# Minibinder side chains at the surface of a bacterial dTTP/UTP pyrophosphatase

The target is a bacterial dTTP/UTP pyrophosphatase, an enzyme that hydrolyzes nucleoside triphosphates. Its site comprises a helix, neighboring loops and adjacent strands, which a 63-residue minibinder meets with two helices. All structures and binding effects here are model predictions, and experiments might show otherwise.

Target sequence: MILASKSPRRKALLEELKWEFLVVEANIDEDRPAHLVKKEHAEYLSIKKAAAILIDSERDIVVAADTVVYLGESHLGKPENLPEARTMLNSLSGKRHEVITGVTMRTLRRTITFSCVTEVQFAILSKDDIETYIEEYNPYDKAGSYGIQELITPDGERIGPLKIDKVVGSYTNVMGLPINELQGEMKGFSIPK

Starting binder: MSERQRLFDEFAAAYLRARGTGEDLSEVAALYNRAQREARETGDYEPLERVIEEFKRKYGLPR

Structure prediction before any mutation:
């Protein structure tokens, strides 16, 4: 198996499955046609990443993923600096947003693409809690300026300064790879771990 | 460099649209993989471009 991602979070999630894999970077830009939004945005980028990987063996499986955050119709990328992170977290305060991961699995003979959506709702966030989070966790490598694993457990226990009121859907999808859905698709792909 | 990115862009867009048709895309996947392997070995990406153009033509996608 080849993981077409440099994400430490995606690597860690696959390691928890005890799957044997290599990490190979897909050197692609993350531009997309402007009309591709939400699910299609994430799916498009996952296809593009998977397509850039060379595979030579009938047993090779490429797994590529791309995770996007949407507040309504607005795409929230990775913040470039503290003011941008602050602005994103203020915009998410007290609202529902969608975290969408597109996943593409590719072999010499098949390609399949699917997406997974998780709805996350923040409580109203105080200015002090936002500043504490940014200072303590440095969320500049995360779409939407936050990492769910720093804020709430899979069982719903609060563990960080930004209160999440509700998570509907896959927790690991928000981390960047919907592992249960991936395991299900892998079985249908006729190649076990 | 930017030509290889354009090829990946075109393939991803075409594949996403073709998937919406519900057709079995196994043959396209096999053709793409052979052409990509050939392109890497020879340094000539024209065969890969032809596979992508035929894929776009087969599914009525714009060039």
């Amino acid at each position: 198996m080849i993981l077409a991602s440099k994400s430490p979070r995606r690597k860690a999630l696959l390691e928890e499955l005890k799957w044997e894999f290599l990490v190979v970077e897909a050197n692609i830009d993350e531009d997309r046609p402007a009309h591709l939004v939400k699910k299609e945005h994430a799916e498009y980028l996952s296809i593009k990443k998977a397509a850039a990987i060379l595979i030579d063996s009938e047993r090779d499986i490429v797994v590529a993923a791309d995770t996007v955050v949407y507040l309504g119709e607005s795409h929230l990328g990775k913040p470039e600096n503290l003011p941008e992170a602050r602005t994103m977290l203020n915009s998410l305060s007290g609202k529902r947003h969608e975290v969408i991961t597109g996943v593409t699995m590719r072999t010499l003979r098949r390609t399949i693409t699917f997406s997974c959506v998780t709805e996350v709702q923040f409580a109203i966030l105080s200015k002090d809690d936002i500043e504490t989070y940014i200072e303590e966790y440095n969320p500049y490598d995360k779409a939407g300026s936050y990492g769910i694993q720093e804020l709430i457990t899979p069982d719903g226990e609060r563990i960080g300064p930004l209160k999440i009121d509700k998570v509907v859907g896959s927790y690991t999808n928000v981390m960047g790879l919907p592992i249960n859905e991936l395991q299900g698709e892998m079985k249908g792909f006729s190649i076990p771990k | 460099m930017s030509e290889r990115q354009r090829l990946f862009d075109e393939f991803a867009a075409a594949y996403l649209r073709a998937r919406g048709t519900g057709e079995d895309l196994s043959e396209v996947a096999a053709l793409y993989n052979r052409a990509q392997r050939e392109a890497r070995e020879t340094g000539d990406y024209e065969p890969l471009e032809r596979v992508i153009e035929e894929f776009k033509r087969k599914y009525g996608l714009p060039r």

Each design is compared with the template, the best design up to that point. Swaps are always in the binder, and the residues they contact belong to the target.

## The target's R106–T113 segment and central helix

Design 1 combines Y15R, A29E and N33I. Binder Y15 packs against target I47 and T111 and hydrogen-bonds to the T111 backbone, while A29 grazes L108–T111. N33 lies against L108 and hydrogen-bonds to R106 and the T107 and L108 backbone. Predicted affinity worsens sharply, and no reliable pose emerges. Losing an aromatic ring and a polar anchor could both matter, but the swaps cannot be separated.

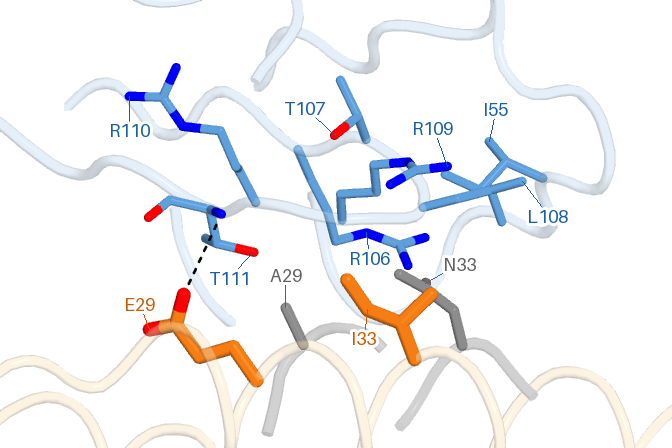
N33I and A29E near target I55 and R106–T111, with old side chains gray, new ones orange and target residues blue. These views use one predicted model apiece and draw its polar contacts as dashes; the text counts only contacts that most of the models share.

Design 2 makes A13G and L16N in helix 1, where A13 brushes target Y44 and L16 packs against L36, E40 and I47. The pair is a heavy loser for predicted binding, with no dependable placement. Glycine may loosen the helix, and asparagine probably suits the partly hydrophobic patch poorly.

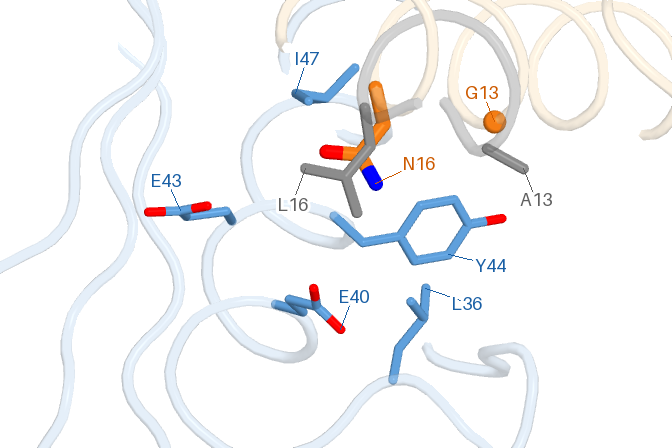
L16N and A13G beside target L36, E40, E43, Y44 and I47.

Design 3 carries A30T, at a helix 2 position that only skims target L108. The prediction is that it enhances binding, and it becomes the template. Threonine lightly touches L108 and R109, while binder R37 stops packing against L54. These small changes do not explain the gain.

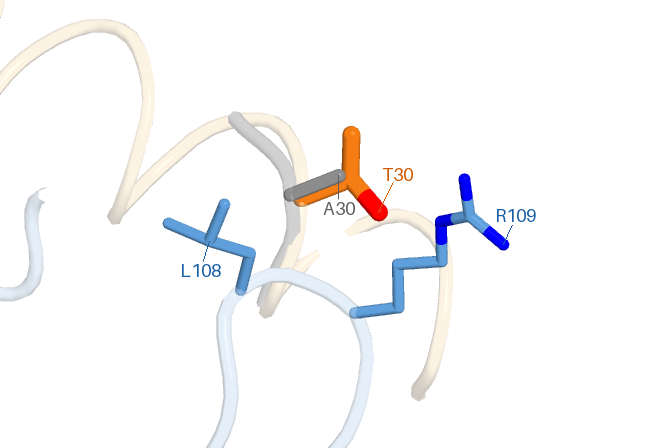
A30T beside target L108 and R109.

## Polar contacts along both binder helices

Design 4 introduces Q36M in helix 2. The glutamine rests on target L54 and hydrogen-bonds to R106 and the A51 backbone. Predicted affinity is maintained, and the template stands. Methionine merely grazes A51–L54, suggesting that those hydrogen bonds add little net benefit.

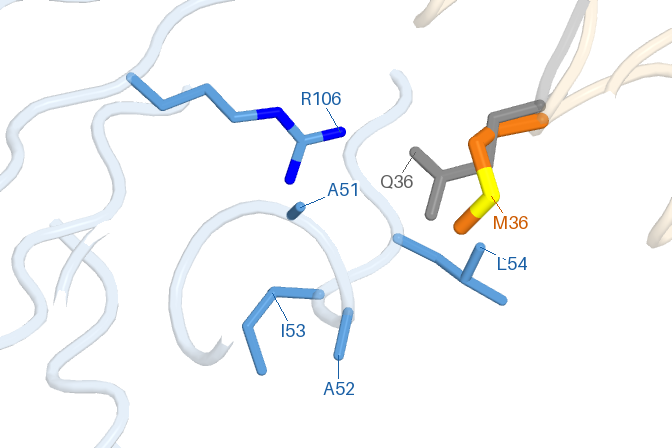
Q36M with target A51–L54 and R106.

Design 5 makes Q5N early in helix 1, where glutamine contacts target I28 and hydrogen-bonds to the N27 and D29 backbone. The swap rates as neutral in the model and is not kept. Asparagine bonds to D29 and K48 instead. Elsewhere, binder F8 gains packing on K48, D9 a hydrogen bond to Y44, and R37 a salt bridge to D56. The new contacts apparently balance the old.

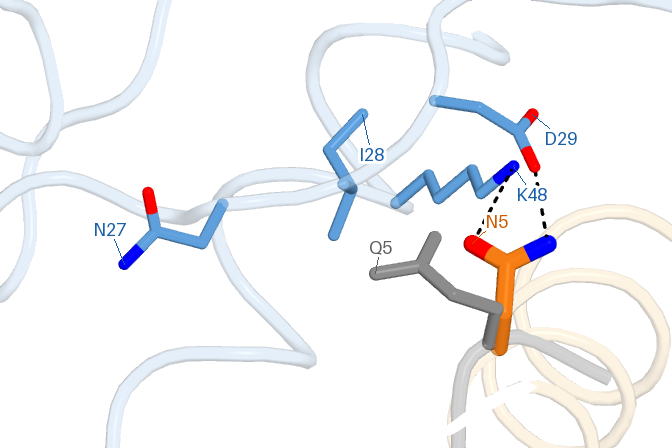
Q5N with target N27, I28, D29 and K48.

Design 6 pairs S26N and N33S in helix 2. S26 brushes target R109, and N33 engages R106, T107 and L108. The pair is predicted to enhance binding, and both swaps enter the template. N26 skims R109 and R110, while S33 keeps the R106 hydrogen bond and L108 packing. Binder Y32 gains contact with R106, and F8 with K48. The smaller serine may let the helix settle closer, though neither swap is isolated.

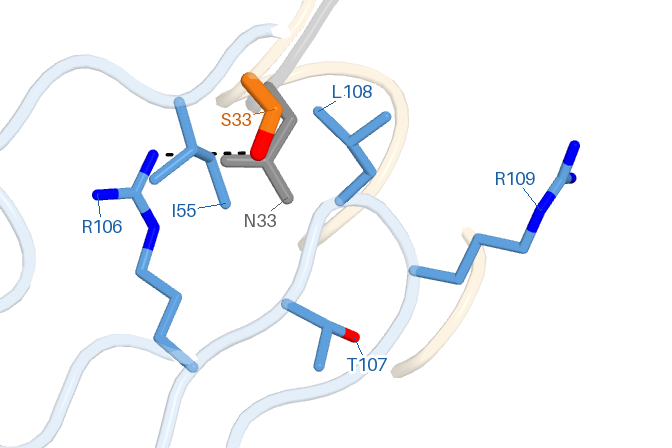
N33S with target I55 and R106–L108 alongside R109.

Design 7 carries D9L in helix 1. The aspartate forms a salt bridge with target K48 but sits near the like-charged D29. Computed affinity falls steeply, and the pose becomes unreliable. Leucine removes the repulsion but leaves K48 without its partner, probably the greater cost in this charged region.

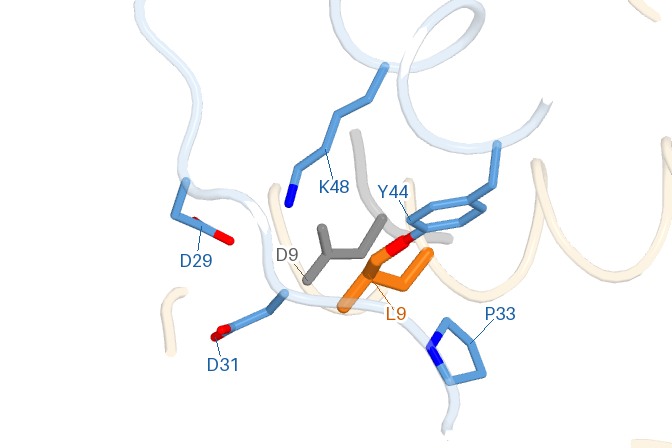
D9L among target D29, D31, P33, Y44 and K48.

Design 8 combines G20A, A29V and E41R. Binder A29 packs against target R110, while G20 and E41 have no consistent contact. The set is a predicted winner for binding and is carried forward. V29 packs against both R109 and R110, the other two positions still lack steady partners, and binder F8 loses its K48 contact. Valine may better cover the nonpolar stems of the arginines, and A20 may stabilize helix 1, but individual contributions are unknown.

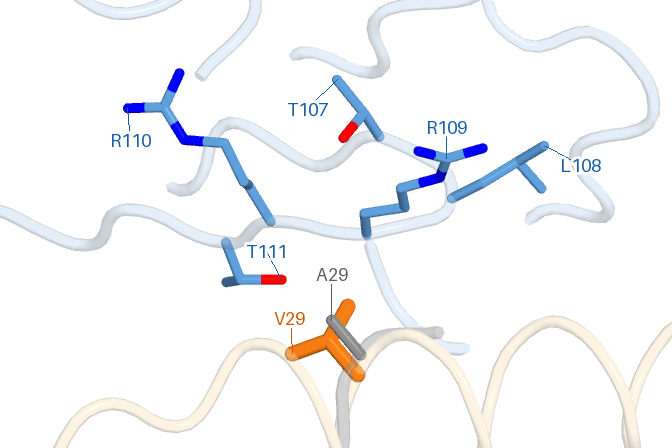
A29V against target T107–T111.

## The target's A51–A52 patch and the interface edges

Design 9 makes F8W and R37A. F8, in helix 1, lies on target A51 and A52, while R37, in helix 2, grazes L54–D56 and L108. The model indicates reduced binding, so the template is unchanged. W8 contacts I28 and A52 but leaves A51, and A37 only brushes L54. Tryptophan may be too bulky for the patch, although the lost arginine could contribute.

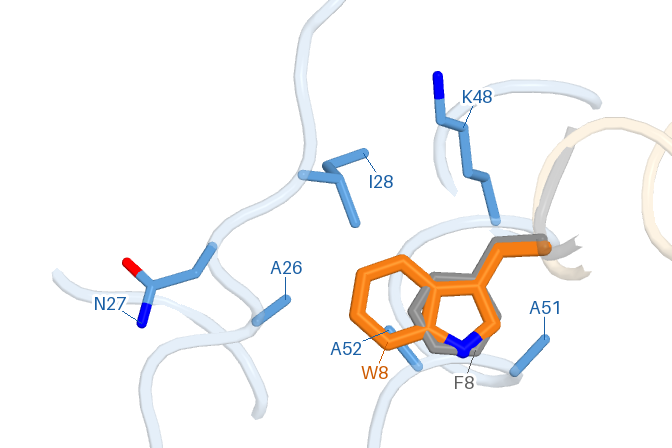
F8W with target A26–I28, K48, A51 and A52.

Design 10 combines D9F, R19K and N26I. Binder D9 pairs with target K48, and N26 skims R109 and R110. R19, late in helix 1, forms a salt bridge with E43, packs on T113 and bonds to its backbone. Predicted affinity worsens greatly. The binder adopts a different pose, with F9 on H35, K19 bridging E40 and E43, and I26 on A51, R106 and T111. As with D9L, losing the K48 salt bridge is a plausible cause, though the other swaps may share responsibility.

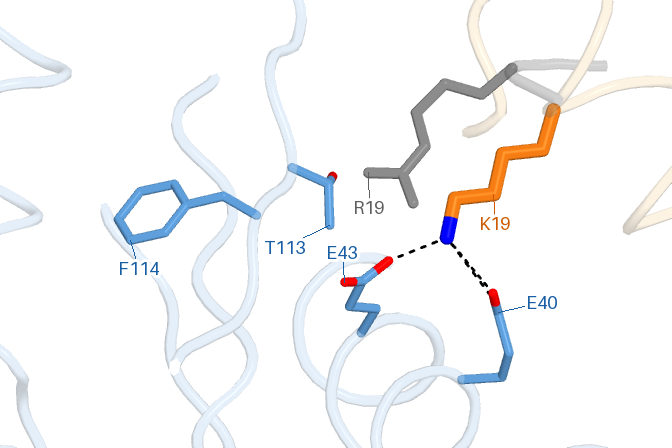
R19K with target E40, E43, T113 and F114.

Design 11 applies F8L alone, replacing the ring that lies on target A51 and A52. It ranks as a winner for modelled binding and becomes the template. Leucine keeps both contacts and adds K48. Binder R4 gains hydrogen bonds to the A26 and N27 backbone, R37 packs on D56, and D9 no longer crowds D29. A smaller hydrophobic side chain seems to seat helix 1 better, consistent with the tryptophan result.

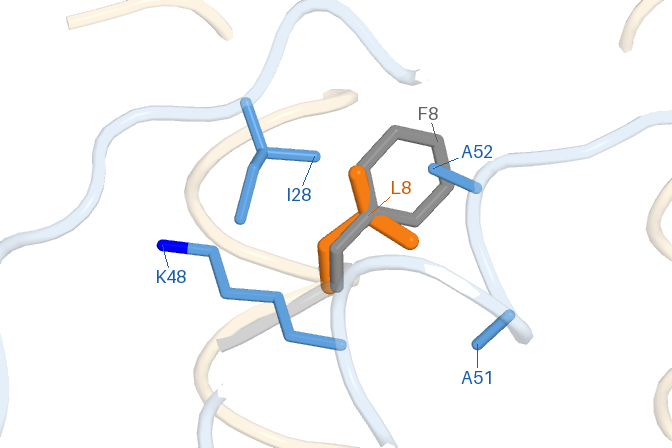
F8L with target I28, K48, A51 and A52.

Design 12 makes T21S, R40Q and R63Q. Only R40, in helix 2, has a steady partner, target L54. The swaps are predicted to leave binding essentially unchanged and are dropped. Q40 still packs on L54 and the other positions stay unengaged, which probably explains the result.

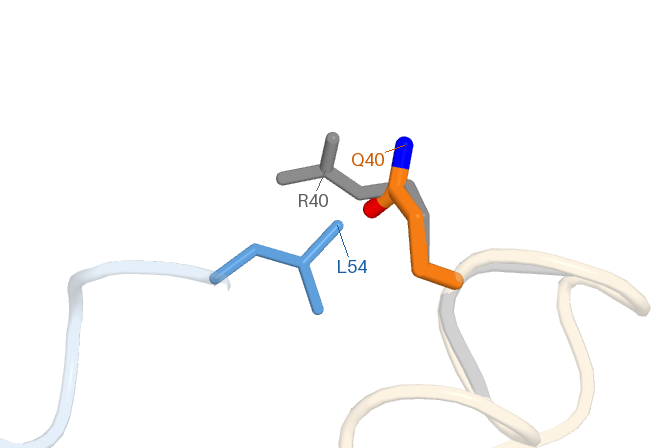
R40Q beside target L54.

## The target's face from Y44 to L54

Design 13 pairs A12F and Y15W in helix 1. A12 sits against target Y44, I47 and K48, and Y15 engages I47 and T111. Expected affinity worsens markedly. Both new rings reach A51, and binder L25 and V29 gain T111. However, position 15 loses its hydrogen bond, as do binder R4 and Q5 at the target's A26–D29 loop. The added bulk may pry helix 1 from that loop.

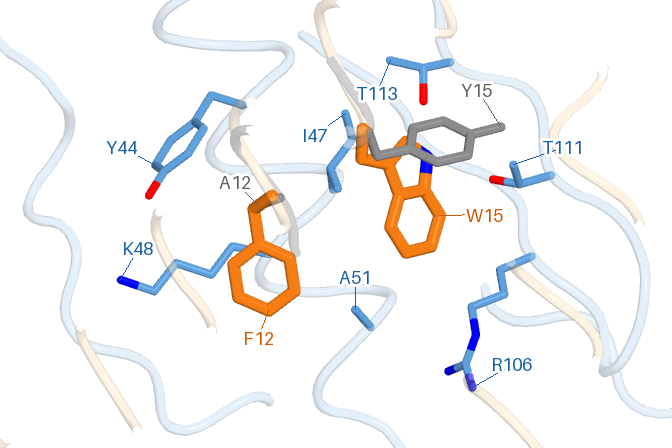
A12F and Y15W with target Y44, I47, K48, A51, R106, T111 and T113.

Design 14 isolates R40Q, where the arginine rests on target L54. It rates as neutral for predicted binding and is not retained. Glutamine preserves the packing, so the charge appears dispensable.

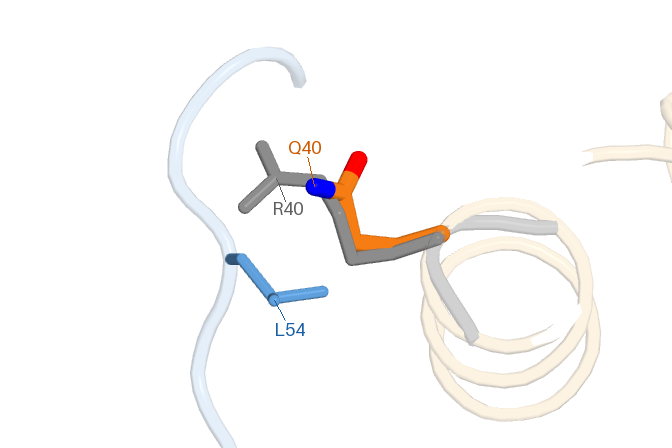
R40Q next to target L54.

Design 15 combines A12F, G22I and Q36M. A12 contacts target Y44, I47 and K48, loop residue G22 has no steady partner, and Q36 engages A51, L54 and R106. The prediction is greatly reduced binding. The pose shifts: F12 adds A51, I22 meets E43, I47 and T113, and M36 keeps only L54. Binder Y15 and L16 gain packing, but R4 and Q5 again lose their backbone bonds. That recurring loss points to crowding by F12.

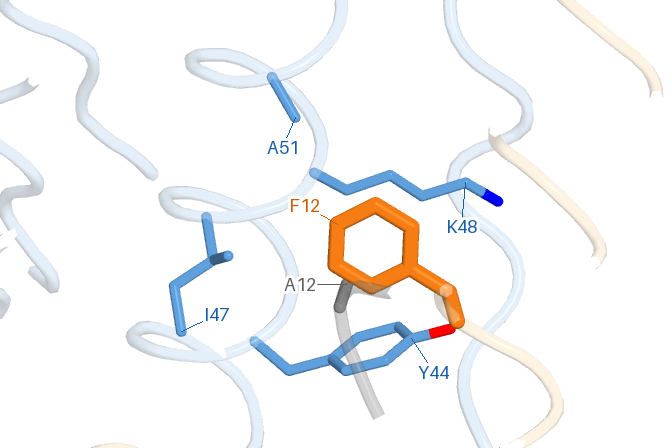
A12F with target Y44, I47, K48 and A51.

Design 16 joins A12F and Q36M with R34Q. A12 and Q36 start with the contacts just described, and helix 2 residue R34 has no lasting partner. Computed affinity drops severely, with no credible pose. Because Q36M alone is neutral in an earlier template, F12 is the likeliest cause, although it is never tested singly.

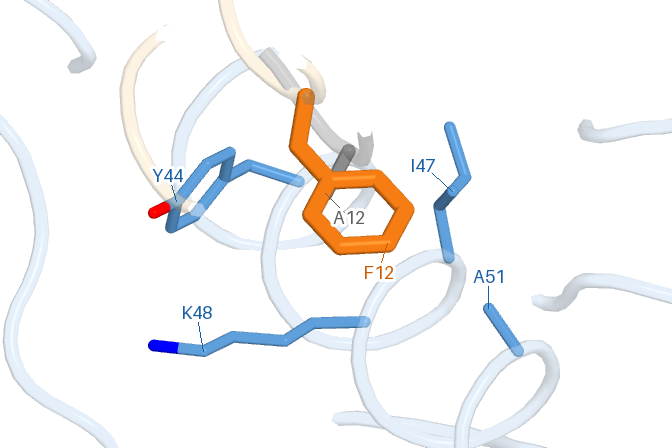
A12F amid target Y44, I47, K48 and A51.

Design 17 makes V29A and Y32D in helix 2. V29 packs against target R109 and R110, while Y32 lies on A51 and R106 and hydrogen-bonds to the A51 backbone. The pair is a substantial loser for predicted binding and is discarded. D32 holds no steady contact, and A29 bonds through its backbone to T111. Binder D9, F11 and T30 gain contacts, but R19 loses its packing on T113 and S33 leaves L108. Earlier templates tolerate A29, so loss of the tyrosine probably dominates.

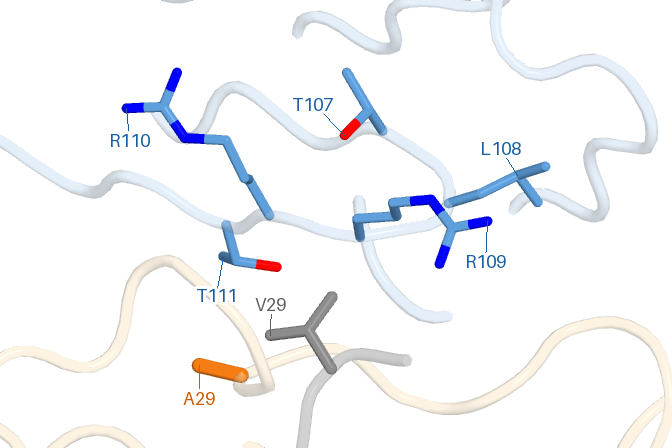
V29A facing target T107–T111.

## The whole interface

Design 11 is the best overall, with a confidently modelled interface and far better predicted binding than the start. It carries F8L, G20A, S26N, A29V, A30T, N33S and E41R.

Final binder: MSERQRLLDEFAAAYLRARATGEDLNEVVTLYSRAQREARRTGDYEPLERVIEEFKRKYGLPR

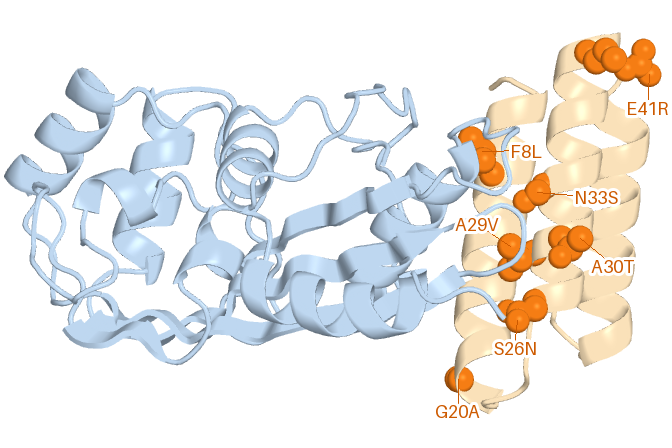
The final complex, with the target pale blue, the binder pale orange and side chains that differ from the start as orange spheres.

The predictions favor closely fitted hydrophobic side chains against the target's helix: leucine at binder position 8, alanine at 12, leucine at 16, and tyrosines at 15 and 32 that both pack and hydrogen-bond. Around these, they favor D9 paired with target K48, R19 paired with E43, and R4 and Q5 bonding to the A26–D29 backbone. The target's R106–R110 segment appears to suit modest side chains, namely V29, T30 and a polar S33. Binder positions 5, 36 and 40 tolerate the substitutes tried.

The predictions disfavor a hydrophobic residue at binder position 9. On the weaker evidence of combined swaps, they also argue against larger rings at 8, 12 and 15, asparagine at 16, and charged replacements for either interface tyrosine.